The target is a core-binding (CB) domain-containing protein from Actinocatenispora sera.

Target sequence: MFRDYAEQWMRGQTFDESTRESVEYRVRKHLYPMLGDRPLSKINPGLIRDWDRSLYDVLSASTRSVVFAHLRAILGAAVDDEKIVKNPCTARSVRQPRH

Starting antibody Fv, numbered sequentially along each chain: VH: DVQLQESGPSLVKPSQTLSLTCSVTGDSISRGWWSWIRKFPGNRLEYMGYVYYTGSAAYNPSLKSRISITRDTSKNQYYLDLNSVTTEDTATYYCANSDLDYWGQGTLVTVSA VL: DIVLTQSPATLSVTPGNSVSLSCRASQSVSNGLHWYQQKSHESPRLLIKYISKLASGIPSRFRGRGRGTRFRLSINSVETEDFGMYFCQQDDEFPITFGGGTKLEIK

All structures and binding outcomes here are computational predictions, and none has been measured.

The first variant combines heavy-chain W33E with light-chain D91V and F94V. Trp33 packs against target Tyr25, Arg28 and Lys29. Asp91 makes a salt bridge to Lys29 and a backbone hydrogen bond to Tyr25, which Phe94 also leans on. The modelled interaction gets much weaker, and the starting design stays. No reliable pose emerges, perhaps because two aromatic rings and a charge pair leave the same patch together.

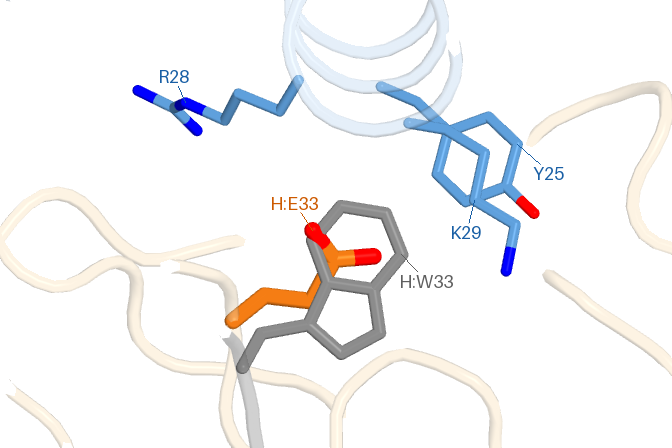
Heavy-chain W33E beside target Tyr25, Arg28 and Lys29, with the old side chain gray, the new one orange and the target's residues blue. Each close-up shows one of several predicted models, with close polar atoms joined by dashes; the text follows the consensus of the predictions, so the two can differ.

Heavy-chain W33F and light-chain F94R change the same two rings, both of which rest on target Tyr25. This is expected to hurt badly, so neither is kept. The complex cannot be placed with confidence. A smaller ring may cover too little, or arginine may suit this partly basic patch poorly.

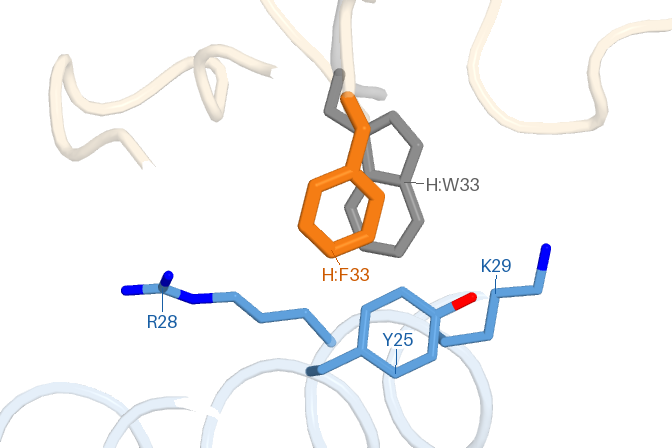
Heavy-chain W33F with target Tyr25, Arg28 and Lys29.

Heavy-chain Y59R replaces a CDR-H2 tyrosine that only grazes target Glu21. Predicted binding is about the same, and Tyr59 stays. The arginine forms a salt bridge with target Glu17 and a backbone hydrogen bond to Glu21, but these may barely repay the cost of displacing water from charged groups.

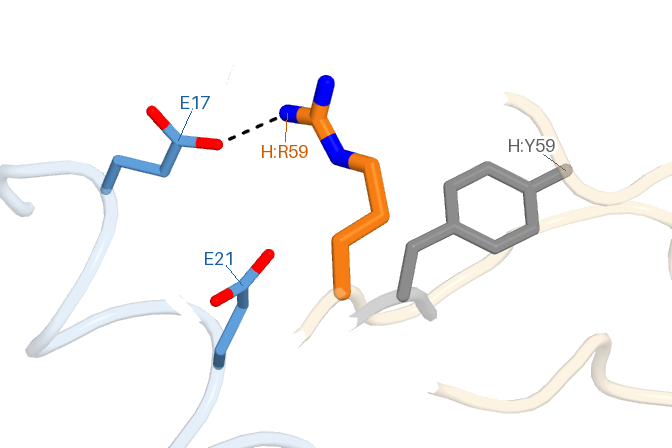
Heavy-chain Y59R near target Glu17 and Glu21.

Light-chain E93H alters a CDR-L3 glutamate at the edge of target Tyr25. The modelled interaction holds steady, and the mutation is dropped. Histidine makes the same marginal contact, suggesting that this side chain contributes little.

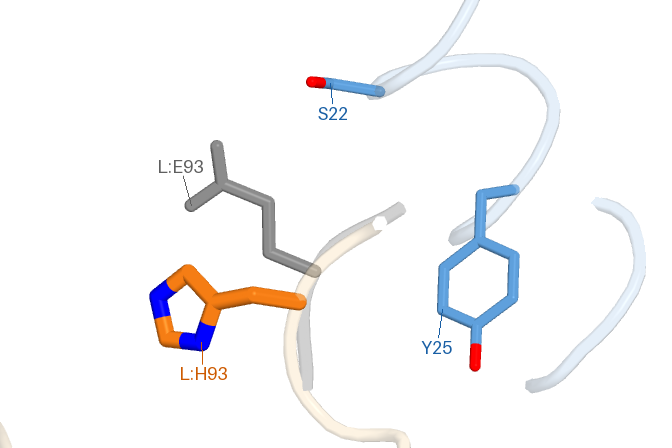
Light-chain E93H near target Ser22 and Tyr25.

The next variant pairs light-chain N31A and D92L. Asn31 packs against target Val58, while Asp92 brushes Tyr25 and Thr63. The pair is expected neither to help nor to hurt and is set aside. Ala31 still meets Val58 and adds a hydrogen bond between their backbones, which needs no particular side chain. Leu92 also reaches target His30 and Leu59, but only faintly.

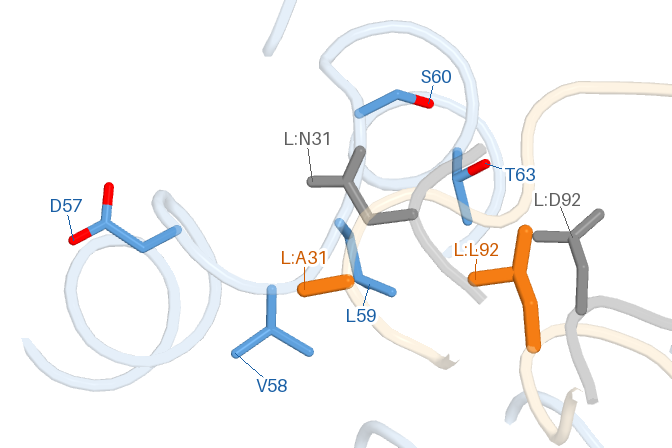
Light-chain N31A and D92L with target Asp57, Val58, Leu59, Ser60 and Thr63.

Light-chain S30D and D92N change a CDR-L1 serine that hydrogen-bonds to target Ser60 and Thr63, along with the lightly touching Asp92. Predicted binding hardly moves, so the starting design stands. Asp30 keeps both bonds and adds packing on Ser60, while Asn92 stays peripheral. The new residues appear to do much the same job as the old.

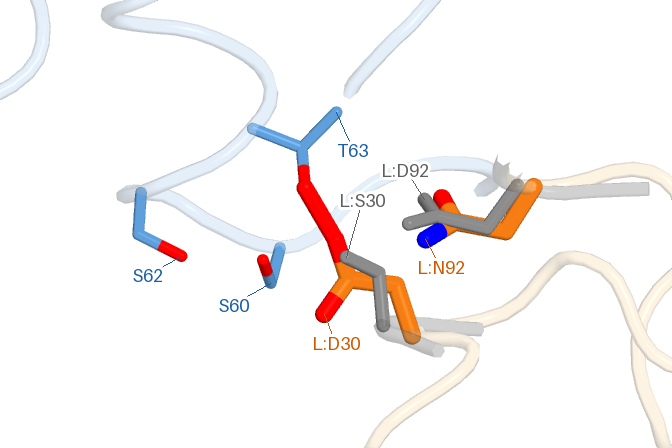
Light-chain S30D and D92N with target Ser60, Ser62 and Thr63.

Heavy-chain Y52M replaces a CDR-H2 tyrosine that hydrogen-bonds to target Arg3 and packs against Arg28 and Tyr32. It is predicted to strengthen binding, making this the best design so far. Methionine keeps the packing, although the Arg3 bond goes, as does one from heavy-chain Ser56 to Arg28. A flexible, nonpolar side chain may fit the arginine's stem and the target's ring better than a rigid tyrosine.

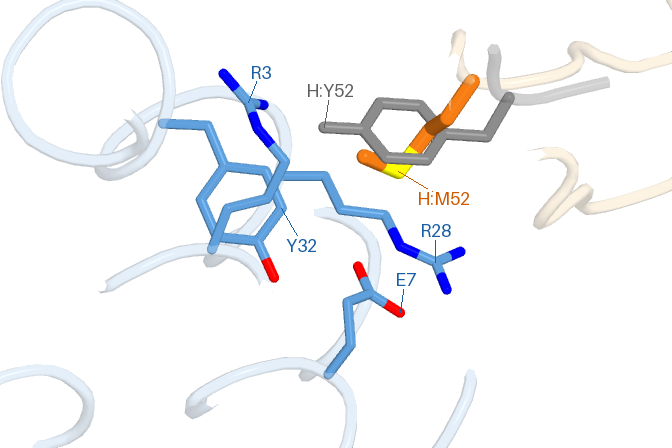
Heavy-chain Y52M among target Arg3, Glu7, Arg28 and Tyr32.

On that background, heavy-chain R31S joins light-chain S30D and D92L. Arg31 has no lasting contact with the target, Ser30 bonds to Thr63 and to Ser60, including its backbone, and Asp92 skims Tyr25 and Thr63. The modelled interaction gets stronger, and all three are carried forward. Asp30 keeps the bonds and packs against Ser60, Leu92 just reaches target Leu59, and Ser31 makes no steady contact. Both light-chain mutations appeared earlier in neutral pairs, so the source of the gain is unclear.

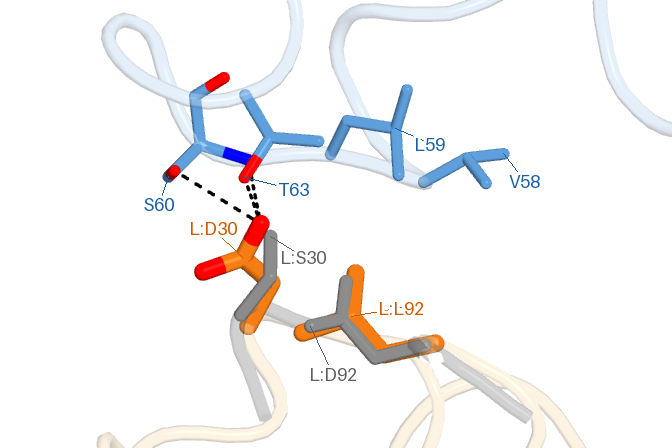
Light-chain S30D and D92L with target Val58, Leu59, Ser60 and Thr63.

Heavy-chain Y50W comes with light-chain K53R and D91G. Tyr50 hydrogen-bonds to and packs against target Arg28, Lys53 grazes Asp57, and Asp91 holds Tyr25 and Lys29. The combination is predicted to diminish binding sharply and is discarded. With no dependable pose, the cause is uncertain, but tryptophan lacks the tyrosine hydroxyl and glycine cannot pair with Lys29.

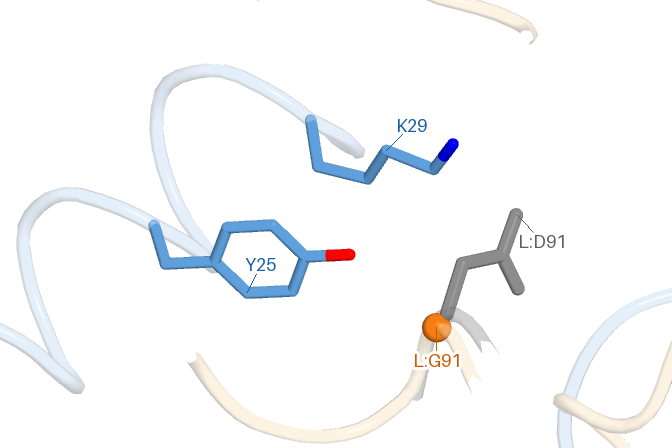
Light-chain D91G beside target Tyr25 and Lys29.

Heavy-chain M52Q and light-chain F94Y make two packing residues more polar: Met52 lies against target Arg28 and Tyr32, and Phe94 against Tyr25. This variant is expected to hurt, and both are left out. Gln52 gains a hydrogen bond to target Glu7 and keeps Arg28, but stops packing on Tyr32. Tyr94 still meets Tyr25, while heavy-chain Lys64 loses a salt bridge to target Glu17. Losing the nonpolar contact at 52 is a plausible cause, though the extra hydroxyl at 94 could also matter.

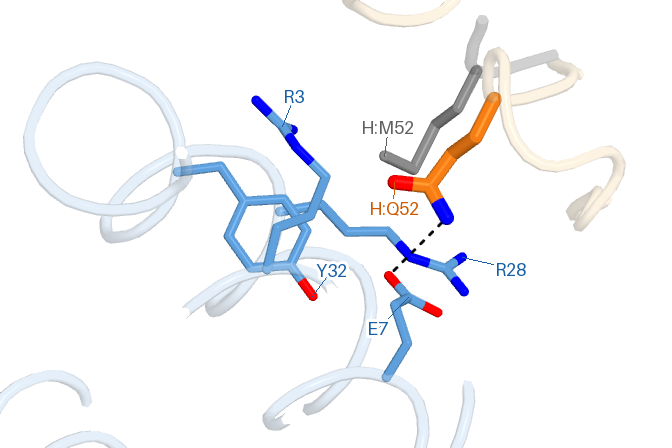
Heavy-chain M52Q among target Arg3, Glu7, Arg28 and Tyr32.

Light-chain K53R, now alone, swaps the CDR-L2 lysine at the fringe of target Asp57. Predicted binding is essentially unchanged, and lysine stays. Arginine keeps the charge and the faint contact, so it probably was not behind the large loss in the earlier triple variant.

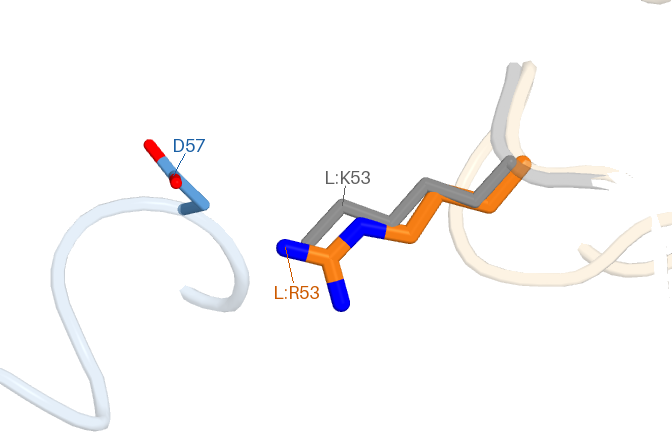
Light-chain K53R near target Asp57.

Heavy-chain S56H is paired with light-chain D91V. Ser56 lightly touches target Glu7 and Arg28, while Asp91 has its salt bridge to Lys29 and backbone bond to Tyr25. The modelled interaction gets weaker, and neither is retained. His56 packs against Glu7, and Val91 keeps the backbone bond but loses Lys29. Elsewhere in the light chain, Lys53 gains a bond to the target Asp57 backbone and Ile96 packs on Tyr25, while Asp30 loses its bond to the Ser60 backbone and Asn31 its packing on Val58. The missing salt bridge is a likely contributor, though it is not isolated.

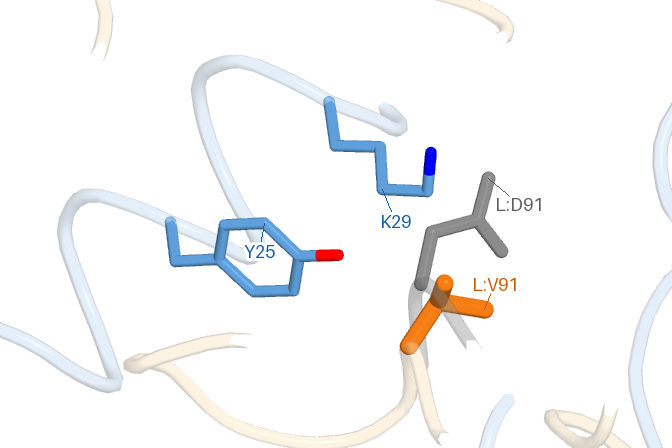
Light-chain D91V beside target Tyr25 and Lys29.

Heavy-chain A58L and light-chain G32T enlarge two small residues that barely reach target Arg28 and Val58, respectively. The pair is predicted to boost binding and becomes the best design so far. Leu58 packs against target Glu21 and Tyr25, while Thr32 brushes Val58 and Leu59. Leucine seems to fill spare room along the helix, but the threonine may share the credit.

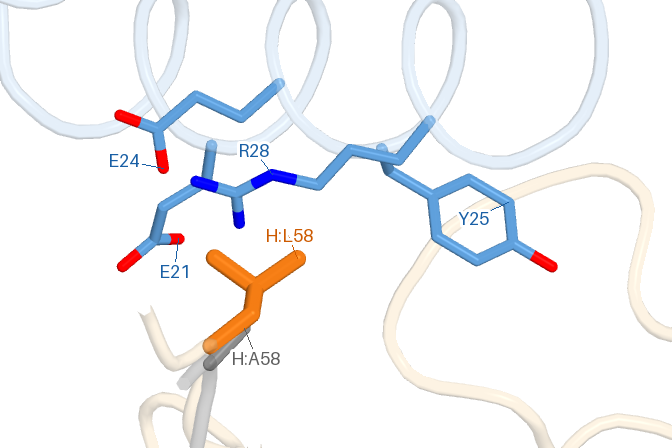
Heavy-chain A58L with target Glu21, Glu24, Tyr25 and Arg28.

Light-chain D30G removes a side chain from the position that now packs against target Leu59 and Ser60 and hydrogen-bonds to Ser60 and Thr63. It is predicted to weaken binding greatly, so Asp30 stays. Glycine only grazes Ser60. A new salt bridge from light-chain Glu93 to target Arg26 and packing of light-chain Ile96 on Tyr25 do not compensate, suggesting that the lost bonds anchor this end of the interface.

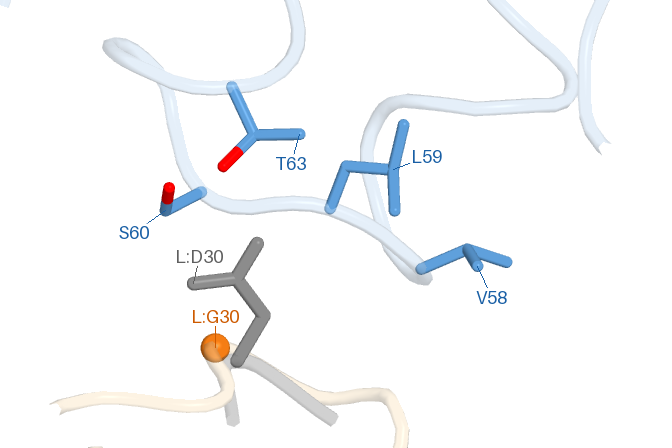
Light-chain D30G with target Val58, Leu59, Ser60 and Thr63.

Light-chain K53R returns on the current background, where Lys53 has no persistent target contact. The modelled interaction stays level, and the mutation is not adopted. Arginine skims target Asp57 and Val58, apparently too loosely to matter.

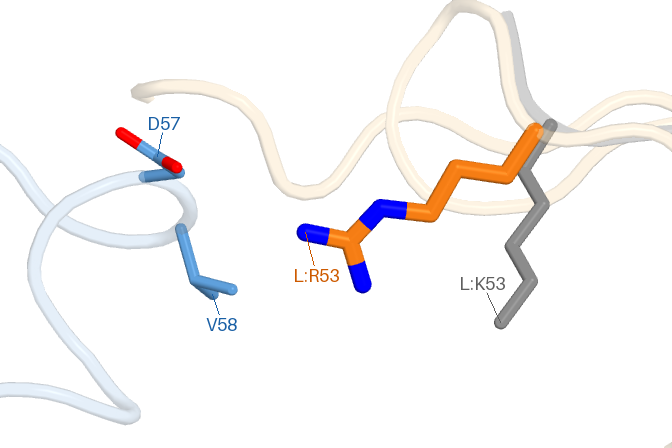
Light-chain K53R near target Asp57 and Val58.

Light-chain D30T puts a branched, neutral residue in place of the aspartate bonded to target Ser60 and Thr63. This is expected to hurt substantially, and Asp30 is kept. Threonine retains a bond to Thr63 but gives up Ser60 and packs against target Ser62. Neighboring light-chain Asn31 shifts from target Asp57 and Val58 toward Leu59 and Ser60, though it still bonds to the Val58 backbone. Since serine could bond to both Ser60 and Thr63 earlier, threonine's branching may be the problem more than its lack of charge.

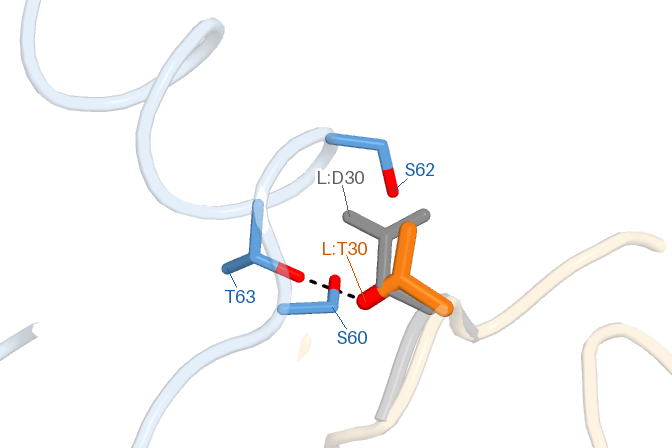
Light-chain D30T with target Ser60, Ser62 and Thr63, the old binder laid onto the new pose.

Heavy-chain A57Y enlarges a CDR-H2 alanine that just touches target Arg28. The modelled interaction gets stronger, and Tyr57 joins the best design so far. It makes a backbone hydrogen bond to Arg28, while heavy-chain Ser56 gains a bond to target Glu7 and light-chain Phe94 packs against Glu21. The ring shows no packing of its own, so it may act by settling the loop.

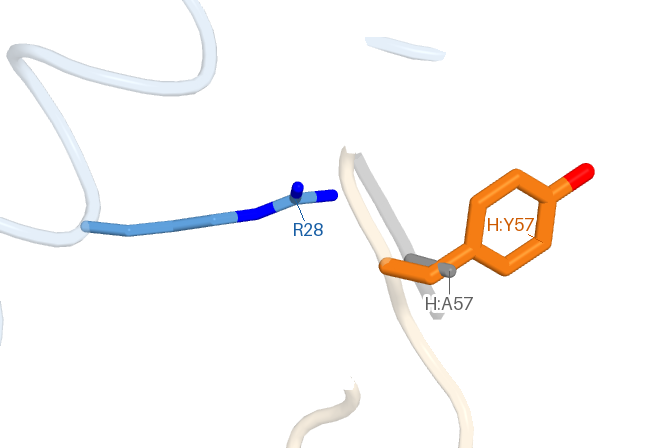
Heavy-chain A57Y beside target Arg28.

Heavy-chain Y57A and light-chain L92D restore two original residues, alongside light-chain F94P. Tyr57 has its backbone bond to target Arg28, Leu92 brushes Tyr25, Leu59 and Thr63, and Phe94 packs against Glu21 and Tyr25. The variant is predicted to diminish binding severely and is dropped. No trustworthy pose results. Both restored residues were tolerated in earlier designs, which casts suspicion on proline: it removes the ring and may distort CDR-L3.

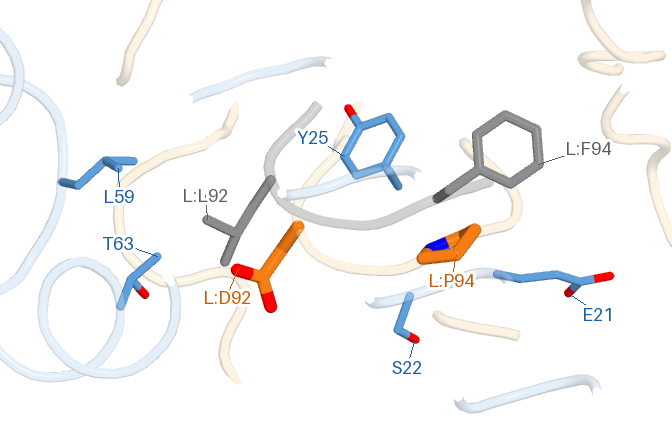
Light-chain F94P and L92D with target Glu21, Ser22, Tyr25, Leu59 and Thr63.

The best design overall carries heavy-chain R31S, Y52M, A57Y and A58L with light-chain S30D, G32T and D92L. It is predicted to bind far more strongly than the start, with a confidently modelled interface.

Final sequence: VH: DVQLQESGPSLVKPSQTLSLTCSVTGDSISSGWWSWIRKFPGNRLEYMGYVMYTGSYLYNPSLKSRISITRDTSKNQYYLDLNSVTTEDTATYYCANSDLDYWGQGTLVTVSA VL: DIVLTQSPATLSVTPGNSVSLSCRASQSVDNTLHWYQQKSHESPRLLIKYISKLASGIPSRFRGRGRGTRFRLSINSVETEDFGMYFCQQDLEFPITFGGGTKLEIK

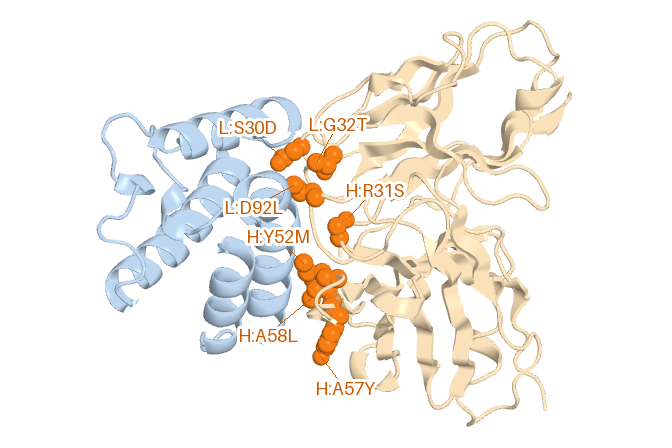
The final complex, with the target pale blue, the binder pale orange and the side chains that differ from the start as orange spheres.

The predictions favor a binder that covers the target helix bearing Glu21, Tyr25, Arg28, Lys29 and Tyr32 with aromatic and nonpolar side chains: heavy-chain Trp33, Met52 and Leu58, and light-chain Phe94. Polar contacts complete this patch, with heavy-chain Tyr50 and the Tyr57 backbone bonding to Arg28, and light-chain Asp91 pairing with Lys29. Alongside, heavy-chain Tyr53 and Ser56 bond to target Arg3 and Glu7. At the second patch, around target Val58, Ser60 and Thr63, the models favor a small, unbranched hydrogen-bonding residue at light-chain 30, aspartate in the final design, with light-chain Asn31, Thr32 and Tyr50 against Val58.

The clearest mutations to avoid are glycine and threonine at light-chain 30. Every variant that changes heavy-chain Trp33 or Tyr50, or light-chain Asp91 or Phe94, is also predicted to weaken binding, although each carries other mutations. The swaps tried at heavy-chain 59 and light-chain 53 and 93 offer no predicted gain, even when they add a salt bridge.